Self-questions on a minibinder for a YbgC/FadM family acyl-CoA thioesterase

A tyrosine stands out at this site: it sits on a helix of the target, and together with a phenylalanine on a neighboring strand it offers a binder an aromatic, mostly greasy surface. The target is a YbgC/FadM family acyl-CoA thioesterase from Succinivibrionaceae, and the binder is a minibinder of 74 residues. No laboratory measurement supports anything below; the structures and the binding outcomes alike are computed.

Target sequence: MSKEFTIQVRVYYEDTDAGGIVYYANYLKFCERARSDFIRALGMSQTAMLQSGRGFVVAKMQARFRKPAKFEDLLTVSCQISRMRHVALSFQQEVRAEDGTVLFELSCDVAFIDLKTGELLPLPEDTTAKLKAYCNDEA
Starting binder sequence: MIKFEKLGDNELRVIMLDEEGKILATIRLAFTDDELTLSLERNVAFSEDEELLEMVAKALDRMQEMMKEREEKE

Computed backbone of the complex, before any changes:
């Protein structure tokens, strides 16, 4: 697995039910932000991909909801590449409390596709190079 | 169209279909060992991420209702 990339997310009232507990579906939104920020940090433009009719879409997920996050928590959302394929990426992600406790785990496969046809497309060469460089930087 | 199939007291399968009955996405939710798990597989050709998130939210709401009903019987 690659070096870990992280973002921080503060839990606001809008993220929670009446009891102050994060809605289950919002963990997936937090993880999507982390993947998007990761892609941006590597110098890739999802706007450019979208303008050319291409993009990453989620193909598979496996999630574990271990412990609830609560209003005012400051969460760490992690993102690691676990597998890189010609047309797809696999991510391992965690949502952690401030003390490091893992609250939510996600395994997520994203596919690169033609957004009009759904056809699987090879990753662009410069994208592949950036991802390989990141994955090889294990120190 | 979203269809819900209760596979047991602890397990729910949710299927999103197009107008022709083709499966666009499948979600499985299970509660075992005091842990909720979700798996999702999707036909990437025809659904947007927003639609997928709505499906996931509805599936999780239904699972929470099932878990409440189980607790009330105990």
């Amino acid at each position: 697995m690659s070096k870990e990339f992280t973002i921080q997310v503060r839990v606001y009232y809008e993220d929670t039910d009446a009891g102050g507990i994060v809605y289950y579906a919002n963990y997936l939104k937090f993880c999507e932000r982390a993947r998007s920020d990761f892609i941006r940090a590597l110098g890739m433009s999802q706007t450019a991909m979208l303008q050319s009719g291409r993009g990453f879409v989620v193909a598979k997920m496996q999630a574990r909801f271990r412990k609830p996050a609560k209003f005012e928590d400051l969460l760490t959302v992690s993102c690691q590449i676990s597998r890189m394929r010609h047309v797809a990426l696999s991510f391992q992600q965690e949502v952690r409390a401030e003390d490091g406790t893992v609250l939510f785990e996600l395994s997520c496969d994203v596919a690169f596709i033609d957004l009009k046809t759904g056809e699987l497309l090879p990753l662009p060469e410069d994208t592949t190079a950036k991802l390989k460089a990141y994955c090889n930087d294990e120190a | 169209m979203i269809k819900f199939e209760k596979l047991g007291d602890n397990e729910l399968r949710v299927i999103m279909l197009d107008e022709e009955g083709k499966i666009l996405a499948t979600i499985r939710l299970a509660f075992t060992d005091d842990e909720l798990t979700l798996s999702l597989e999707r036909n990437v050709a025809f659904s947007e991420d927003e639609e997928l998130l709505e499906m996931v939210a509805k599936a999780l709401d239904r699972m929470q209702e099932m878990m409440k009903e189980r607790e009330e019987k105990e």

The tyrosine is target Y24 and the phenylalanine is target F65. In the starting model, binder L36, on strand 4, and binder L60, on helix 1, both rest against them. Binder strand 4 also runs along the target strand that holds V58 to R66, with backbone hydrogen bonds from L36, L38, L40 and R42 to target F65, A63, M61 and A59. Charge adds to this: binder E35 forms a salt bridge with target R64, and binder E41 with target K60.

Each candidate below changes the running best, which at first is the starting design. A candidate's substitutions are kept only if its predicted binding improves; otherwise the running best stands. Try to answer each question before reading on.

Q: Hey, L36->F with R42->E: good idea or bad idea for binding?
A: Bad idea; predicted binding drops sharply. F36 keeps its place against target Y24 and F65, along with its backbone bond to F65. E42 loses everything R42 had: the backbone bond to target A59, the contact with A59, and the side chain's hydrogen bond to the backbone of V58. The whole binder also settles differently, and E41 and V44 lose contacts nearby. The loss of R42's anchoring probably matters, but L36->F cannot be cleared.

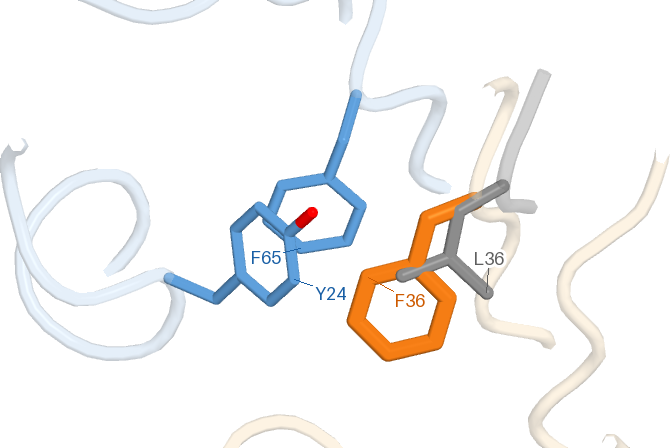
Close-up of L36->F with target Y24 and F65; here and in later close-ups the old side chain is gray, the new one orange and the target's residues blue. Only one of the repeated predictions is pictured each time, with dashes for its possible hydrogen bonds; only those that persist from model to model count as bonds in the text.

Q: Would L40->A and L52->F strengthen how the binder grips the target?
A: Yes, the pair is predicted to strengthen binding, and both substitutions carry forward. A40, mid-strand, keeps the backbone bond to target M61 but gives up the leucine's side-chain contact with it. F52, on helix 1, only grazes target V58 and M61. Elsewhere, D49 gains a side-chain hydrogen bond to the backbone of V58, and M67 reaches Y24. A smaller side chain may simply suit position 40, though the two changes were not separated.

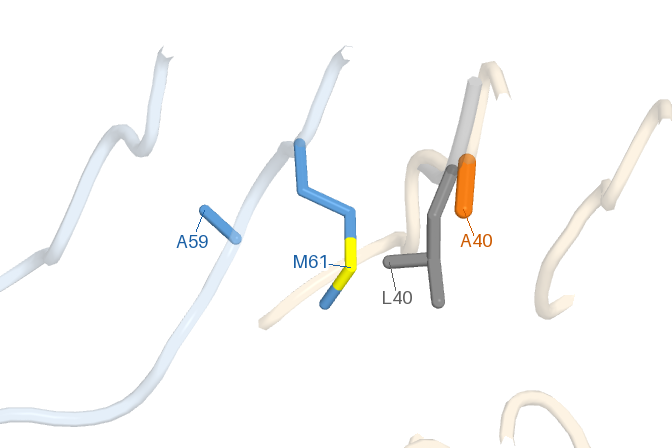
Close-up of L40->A with target A59 and M61.

Q: Does binding survive E35->D, L36->F, A40->M and Q64->N intact?
A: No, it is predicted to weaken greatly. D35 keeps the salt bridge to target R64 but not the closer side-chain contact. F36 and N64 hold the contacts of the residues they replace, N64's being with Y24. M40 spreads over target A59, K60 and M61, while D49 loses its bond to V58. Aspartate's shorter side chain may contribute, but four changes came together, and the contacts do not account for so large a drop.

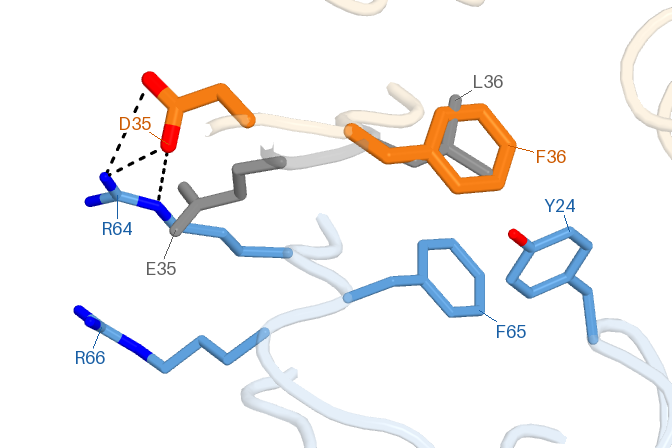
Close-up of L36->F and E35->D with target Y24, R64, F65 and R66.

Q: True or false: relative to the running best, E35->Q, L38->T, L60->V and K68->R would favor binding to the target.
A: False; the set is predicted to disfavor binding. Q35 has a hydrogen bond to target R64 where glutamate had a salt bridge, though it also touches R66. T38 keeps its backbone bond to A63 but loses the leucine's side-chain contact with M61 and A63. V60 still meets Y24, A25 and F65, and R68 keeps the salt bridge to D17. The lost charge at position 35 is one plausible cause among four changes.

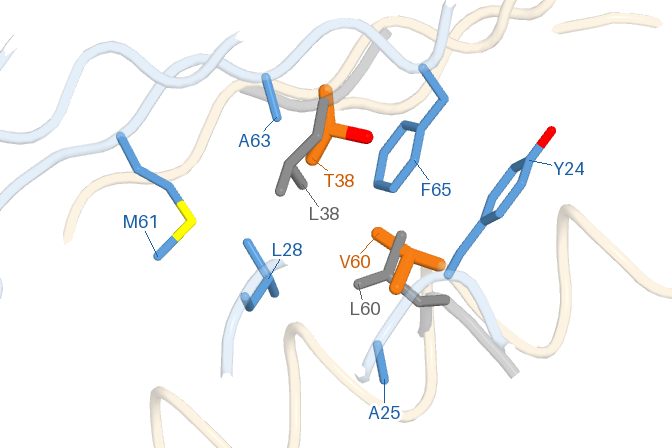
Close-up of L60->V and L38->T with target Y24, A25, L28, M61, A63 and F65.

Q: Hey, S39->N, R42->F, D49->F and Q64->I: good idea or bad idea for binding?
A: Bad idea; the predicted loss of binding is large. N39 gains a hydrogen bond to target Q62, and I64 still rests against Y24. F42 keeps the backbone bond to A59 and lies against V58 and A59, but it cannot make arginine's side-chain hydrogen bond to the V58 backbone. F49 likewise loses aspartate's bond there and turns to target E32. Phenylalanine lacks arginine's charge and polarity, which may explain part of the result.

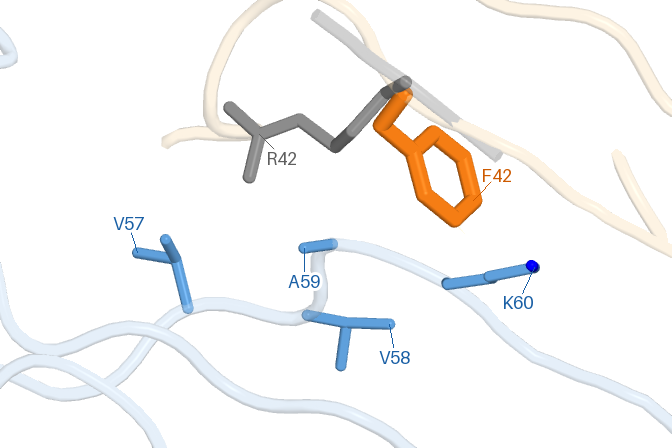
Close-up of R42->F with target V57, V58, A59 and K60.

Q: Would E5->T, T37->L, L38->M and A57->E strengthen how the binder grips the target?
A: Yes, predicted binding improves, and all four substitutions carry forward. T5, like E5, is away from the target. L37 now lies against target R64, which T37 only grazed. M38 keeps L38's contacts with M61 and A63 and adds L28. E57, on helix 1, settles on A25 and forms a salt bridge with K29, where alanine had little to offer. That pairing of opposite charges is a likely help, but nothing isolates it from the other changes.

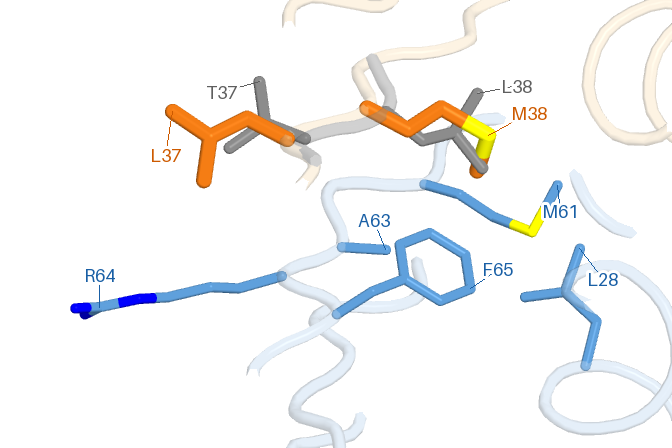
Close-up of L38->M and T37->L with target L28, M61, A63, R64 and F65.

Q: Does binding survive L36->I and L60->I intact?
A: No, it is expected to weaken. I36 repeats leucine's contacts with target Y24 and F65, backbone bond included. I60 keeps Y24 and F65 but loses A25 and L28. Farther off, D49 loses its contact with V57 and its bond to V58. Both residues stay just as greasy, so the difference may lie in side-chain shape, and the pair cannot be split.

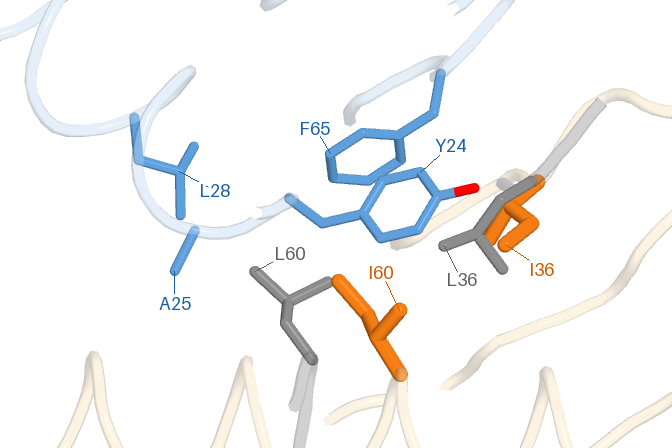
Close-up of L36->I and L60->I with target Y24, A25, L28 and F65.

Q: True or false: relative to the running best, S39->T and N43->D would favor binding to the target.
A: False; binding is predicted to be essentially unaffected, so the running best stands. Position 39, on strand 4, grazes target M61 and Q62 with either side chain. Position 43, in the loop that follows, touches nothing on the target before or after. With so little at stake at either place, a flat result is unsurprising.

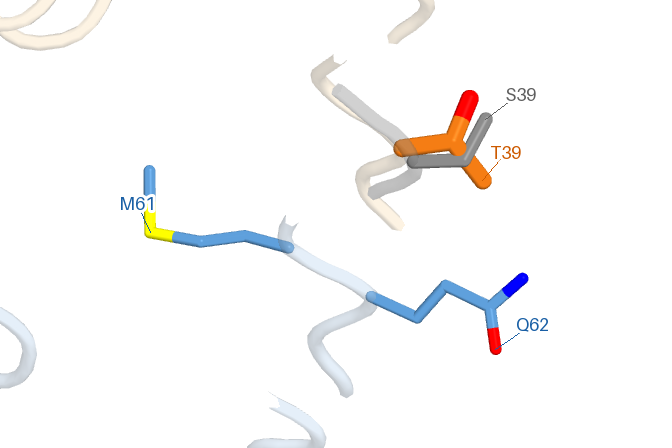
Close-up of S39->T with target M61 and Q62.

Q: Hey, L36->D, L37->F, V44->T and K68->Q: good idea or bad idea for binding?
A: Bad idea; binding is predicted to fall steeply. D36 stays beside target Y24 and F65 and even gains a hydrogen bond to Y24. F37 keeps R64 and adds Q62. T44 drops valine's contact with A59, Q68 has a hydrogen bond to D17 in place of lysine's salt bridge, and R42 loses its bond to the V58 backbone. A charged aspartate is a poor match for the greasy surface that leucine covered, which probably counts here.

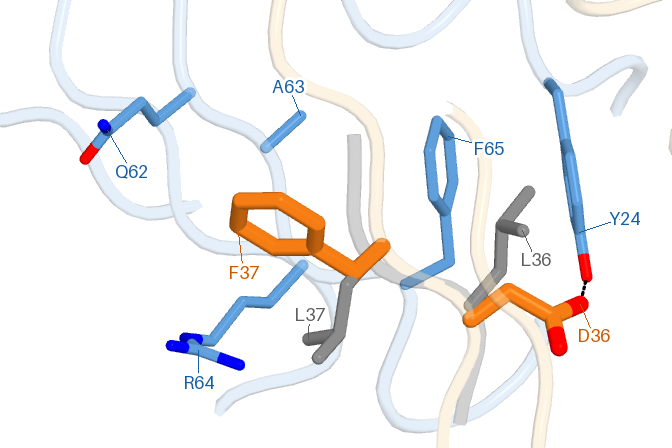
Close-up of L36->D and L37->F with target Y24, Q62, A63, R64 and F65.

Q: Would E35->D, A40->M, V56->I and L60->A strengthen how the binder grips the target?
A: No, the modelled grip weakens greatly. E35 in the running best has salt bridges to both target R64 and R66; D35 keeps only the one to R64. M40 gains contact with M61, and I56 trades M61 for L28. A60 merely grazes Y24 and A25, where leucine also covered L28 and F65. Alanine is too small to replace that greasy contact, a likely part of the loss.

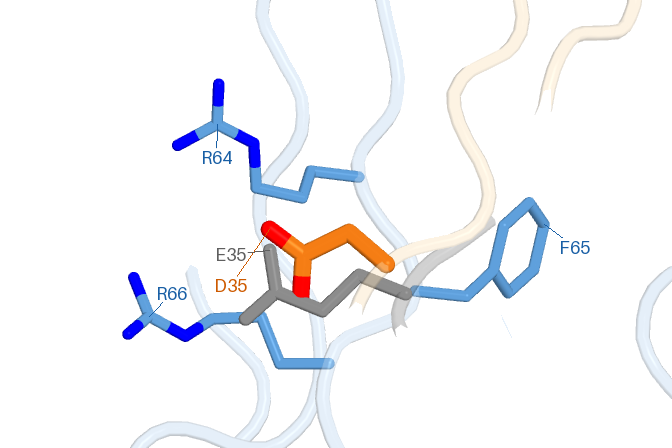
Close-up of E35->D with target R64, F65 and R66.

Q: Does binding survive D49->S and E51->Q intact?
A: Yes, it is predicted to hold about level, and the running best is unchanged. S49, on helix 1, still rests against target V57 but loses aspartate's hydrogen bond to the V58 backbone. Position 51 has no contact with the target in either form. That hydrogen bond therefore seems to add little to the prediction.

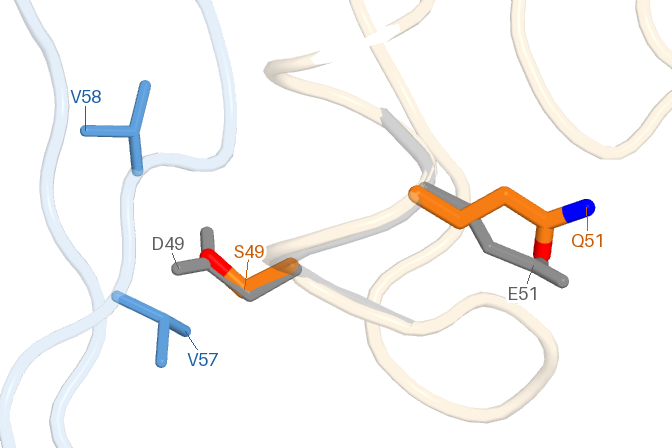
Close-up of D49->S and E51->Q with target V57 and V58.

Q: True or false: relative to the running best, L36->R, E41->G, R42->K and L53->M would favor binding to the target.
A: False; they are predicted to disfavor it strongly. R36 leaves target Y24 and F65, loses its backbone bond, and only grazes P68. G41 no longer meets K60, and K42 has none of arginine's contacts with V58 and A59. L53 had little contact to begin with, and M53 has none. The binder as a whole sits differently, so no single change can be blamed, though a charged residue at 36 is an unlikely partner for a greasy surface.

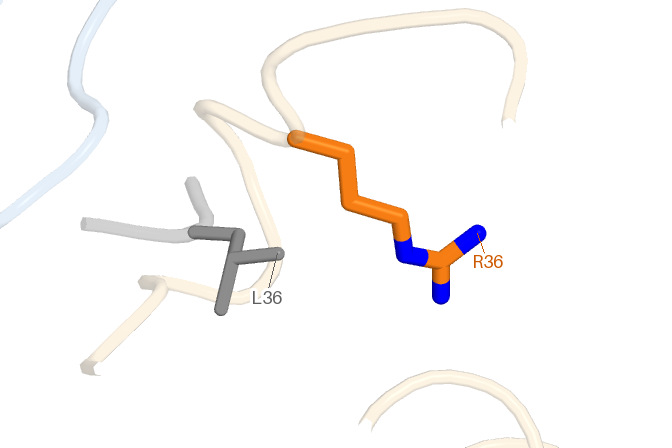
Close-up of L36->R, with the old binder laid onto the new pose; no target residue is close enough to be drawn.

Q: Hey, E35->A, L37->I, A40->V and R42->I: good idea or bad idea for binding?
A: Bad idea; a large drop in binding is predicted. A35 still touches target R64 but has no charge to pair with R64 or R66. I37 reaches Q62 as well as R64, and V40 adds contact with M61. I42 keeps the backbone bond to A59 and touches V58, without arginine's side-chain hydrogen bond. Binder D34 picks up a salt bridge with R66, yet the forecast stays poor. Lost charge at 35 and 42 is a reasonable suspect.

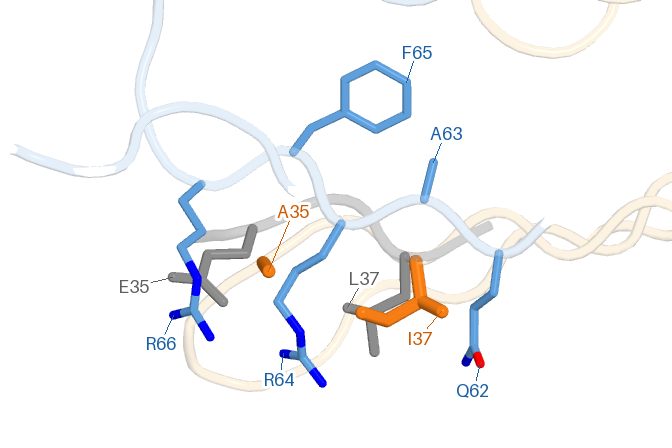
Close-up of E35->A and L37->I with target Q62, A63, R64, F65 and R66.

Q: Would A40->I, E41->S, F52->L and K68->G strengthen how the binder grips the target?
A: No, the grip is predicted to weaken. I40 keeps the backbone bond to target M61 and adds side-chain contact. S41 only grazes A59 and K60, where glutamate rested against K60. L52 moves from M61 to V58, and G68 has no side chain to continue the salt bridge with D17. Losing charged side chains opposite K60 and D17 may matter, but the four changes remain tangled.

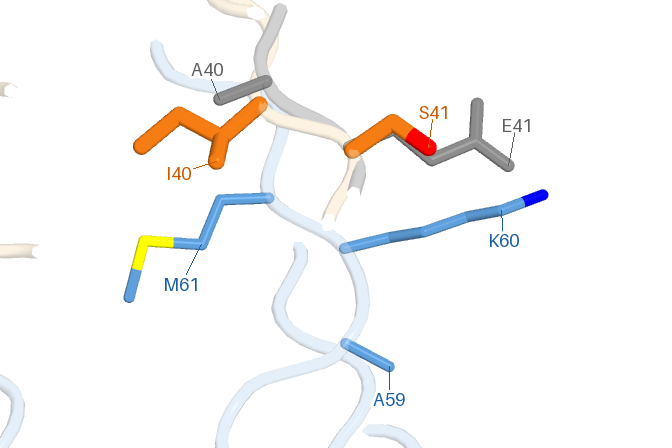
Close-up of A40->I and E41->S with target A59, K60 and M61.

Q: Does binding survive N43->D and E74->Q intact?
A: Yes, intact by prediction, with no gain to carry forward. Both positions lie in loops, and neither touches the target before or after. Changing charge at these places makes no visible difference to the modelled interface.

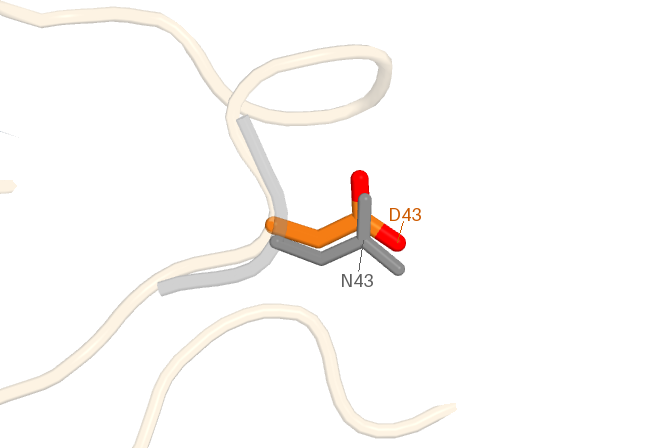
Close-up of N43->D; no target residue is close enough to be drawn.

Q: True or false: relative to the running best, L36->I, E41->N, V44->F and V56->T would favor binding to the target.
A: False; binding is predicted to weaken. I36 again matches leucine's contacts with target Y24 and F65. N41 only grazes A59 and K60, and T56 trades M61 for L28. F44 reaches much further than valine, touching V57, A59, A111, I113 and L120. The extra contact does not rescue the candidate, and the contacts alone do not say why.

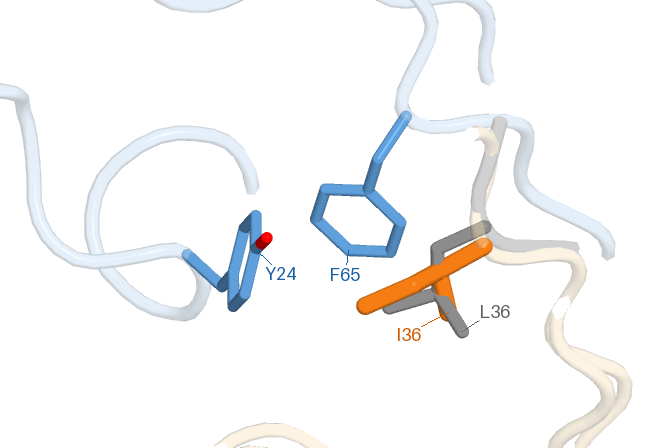
Close-up of L36->I with target Y24 and F65.

Q: Hey, E35->Y, A40->S, R42->W and L53->V: good idea or bad idea for binding?
A: Bad idea; predicted binding falls by a wide margin. Y35 still lies against target R64 and R66, but both salt bridges are gone. S40 keeps the backbone bond to M61. W42 retains arginine's contacts, including the hydrogen bond to the V58 backbone, and adds V58 itself. V53 touches nothing, and D49 loses V57 and V58. Tyrosine's lack of negative charge beside two arginines is a likely contributor.

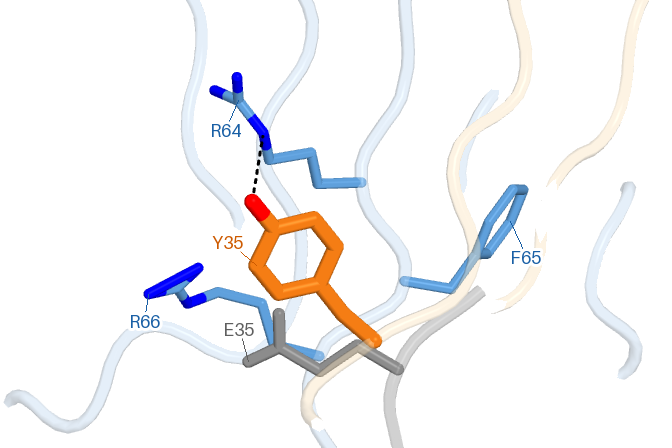
Close-up of E35->Y with target R64, F65 and R66.

The running best at the end is therefore the overall best: the starting design with L40->A, L52->F, E5->T, T37->L, L38->M and A57->E. It is predicted to bind better than the start.

Final binder sequence: MIKFTKLGDNELRVIMLDEEGKILATIRLAFTDDELLMSAERNVAFSEDEEFLEMVEKALDRMQEMMKEREEKE

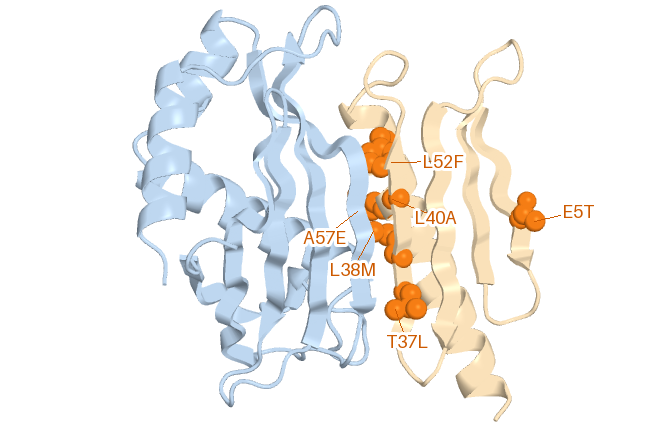
The whole final complex, target pale blue and binder pale orange, with the side chains that differ from the start as orange spheres.

What does this target want from a binder? The predictions favor a strand running along target V58 to R66, with a helix covering Y24. At binder positions 36 and 60, they favor leucine against Y24 and F65. Every replacement tried there, whether aromatic, branched, smaller or charged, came in a candidate that lost ground, though never alone.

At 35, glutamate suits target R64 and R66; aspartate, glutamine, alanine and tyrosine all appeared in weaker candidates. At 42, arginine looks hard to replace: glutamate, phenylalanine, isoleucine and tryptophan give up its positive charge, and lysine came with the loss of its contacts. At 40, small alanine arrived with a gain, while methionine, valine, isoleucine and serine appeared only in losing sets.

L37, M38 and E57 arrived together in an improved design, so their shares are unknown, but E57 opposite target K29 makes chemical sense. Keeping E41 near K60 and K68 near D17 is also the safer course, on tangled evidence. Positions 39, 43, 51 and 74 tolerated mild changes, as did 49 with serine.

What the predictions advise against is charge at 36, lost charge at 35 or 42, and bulk added for its own sake: F44 and W42 both gained contacts in candidates predicted to bind less well.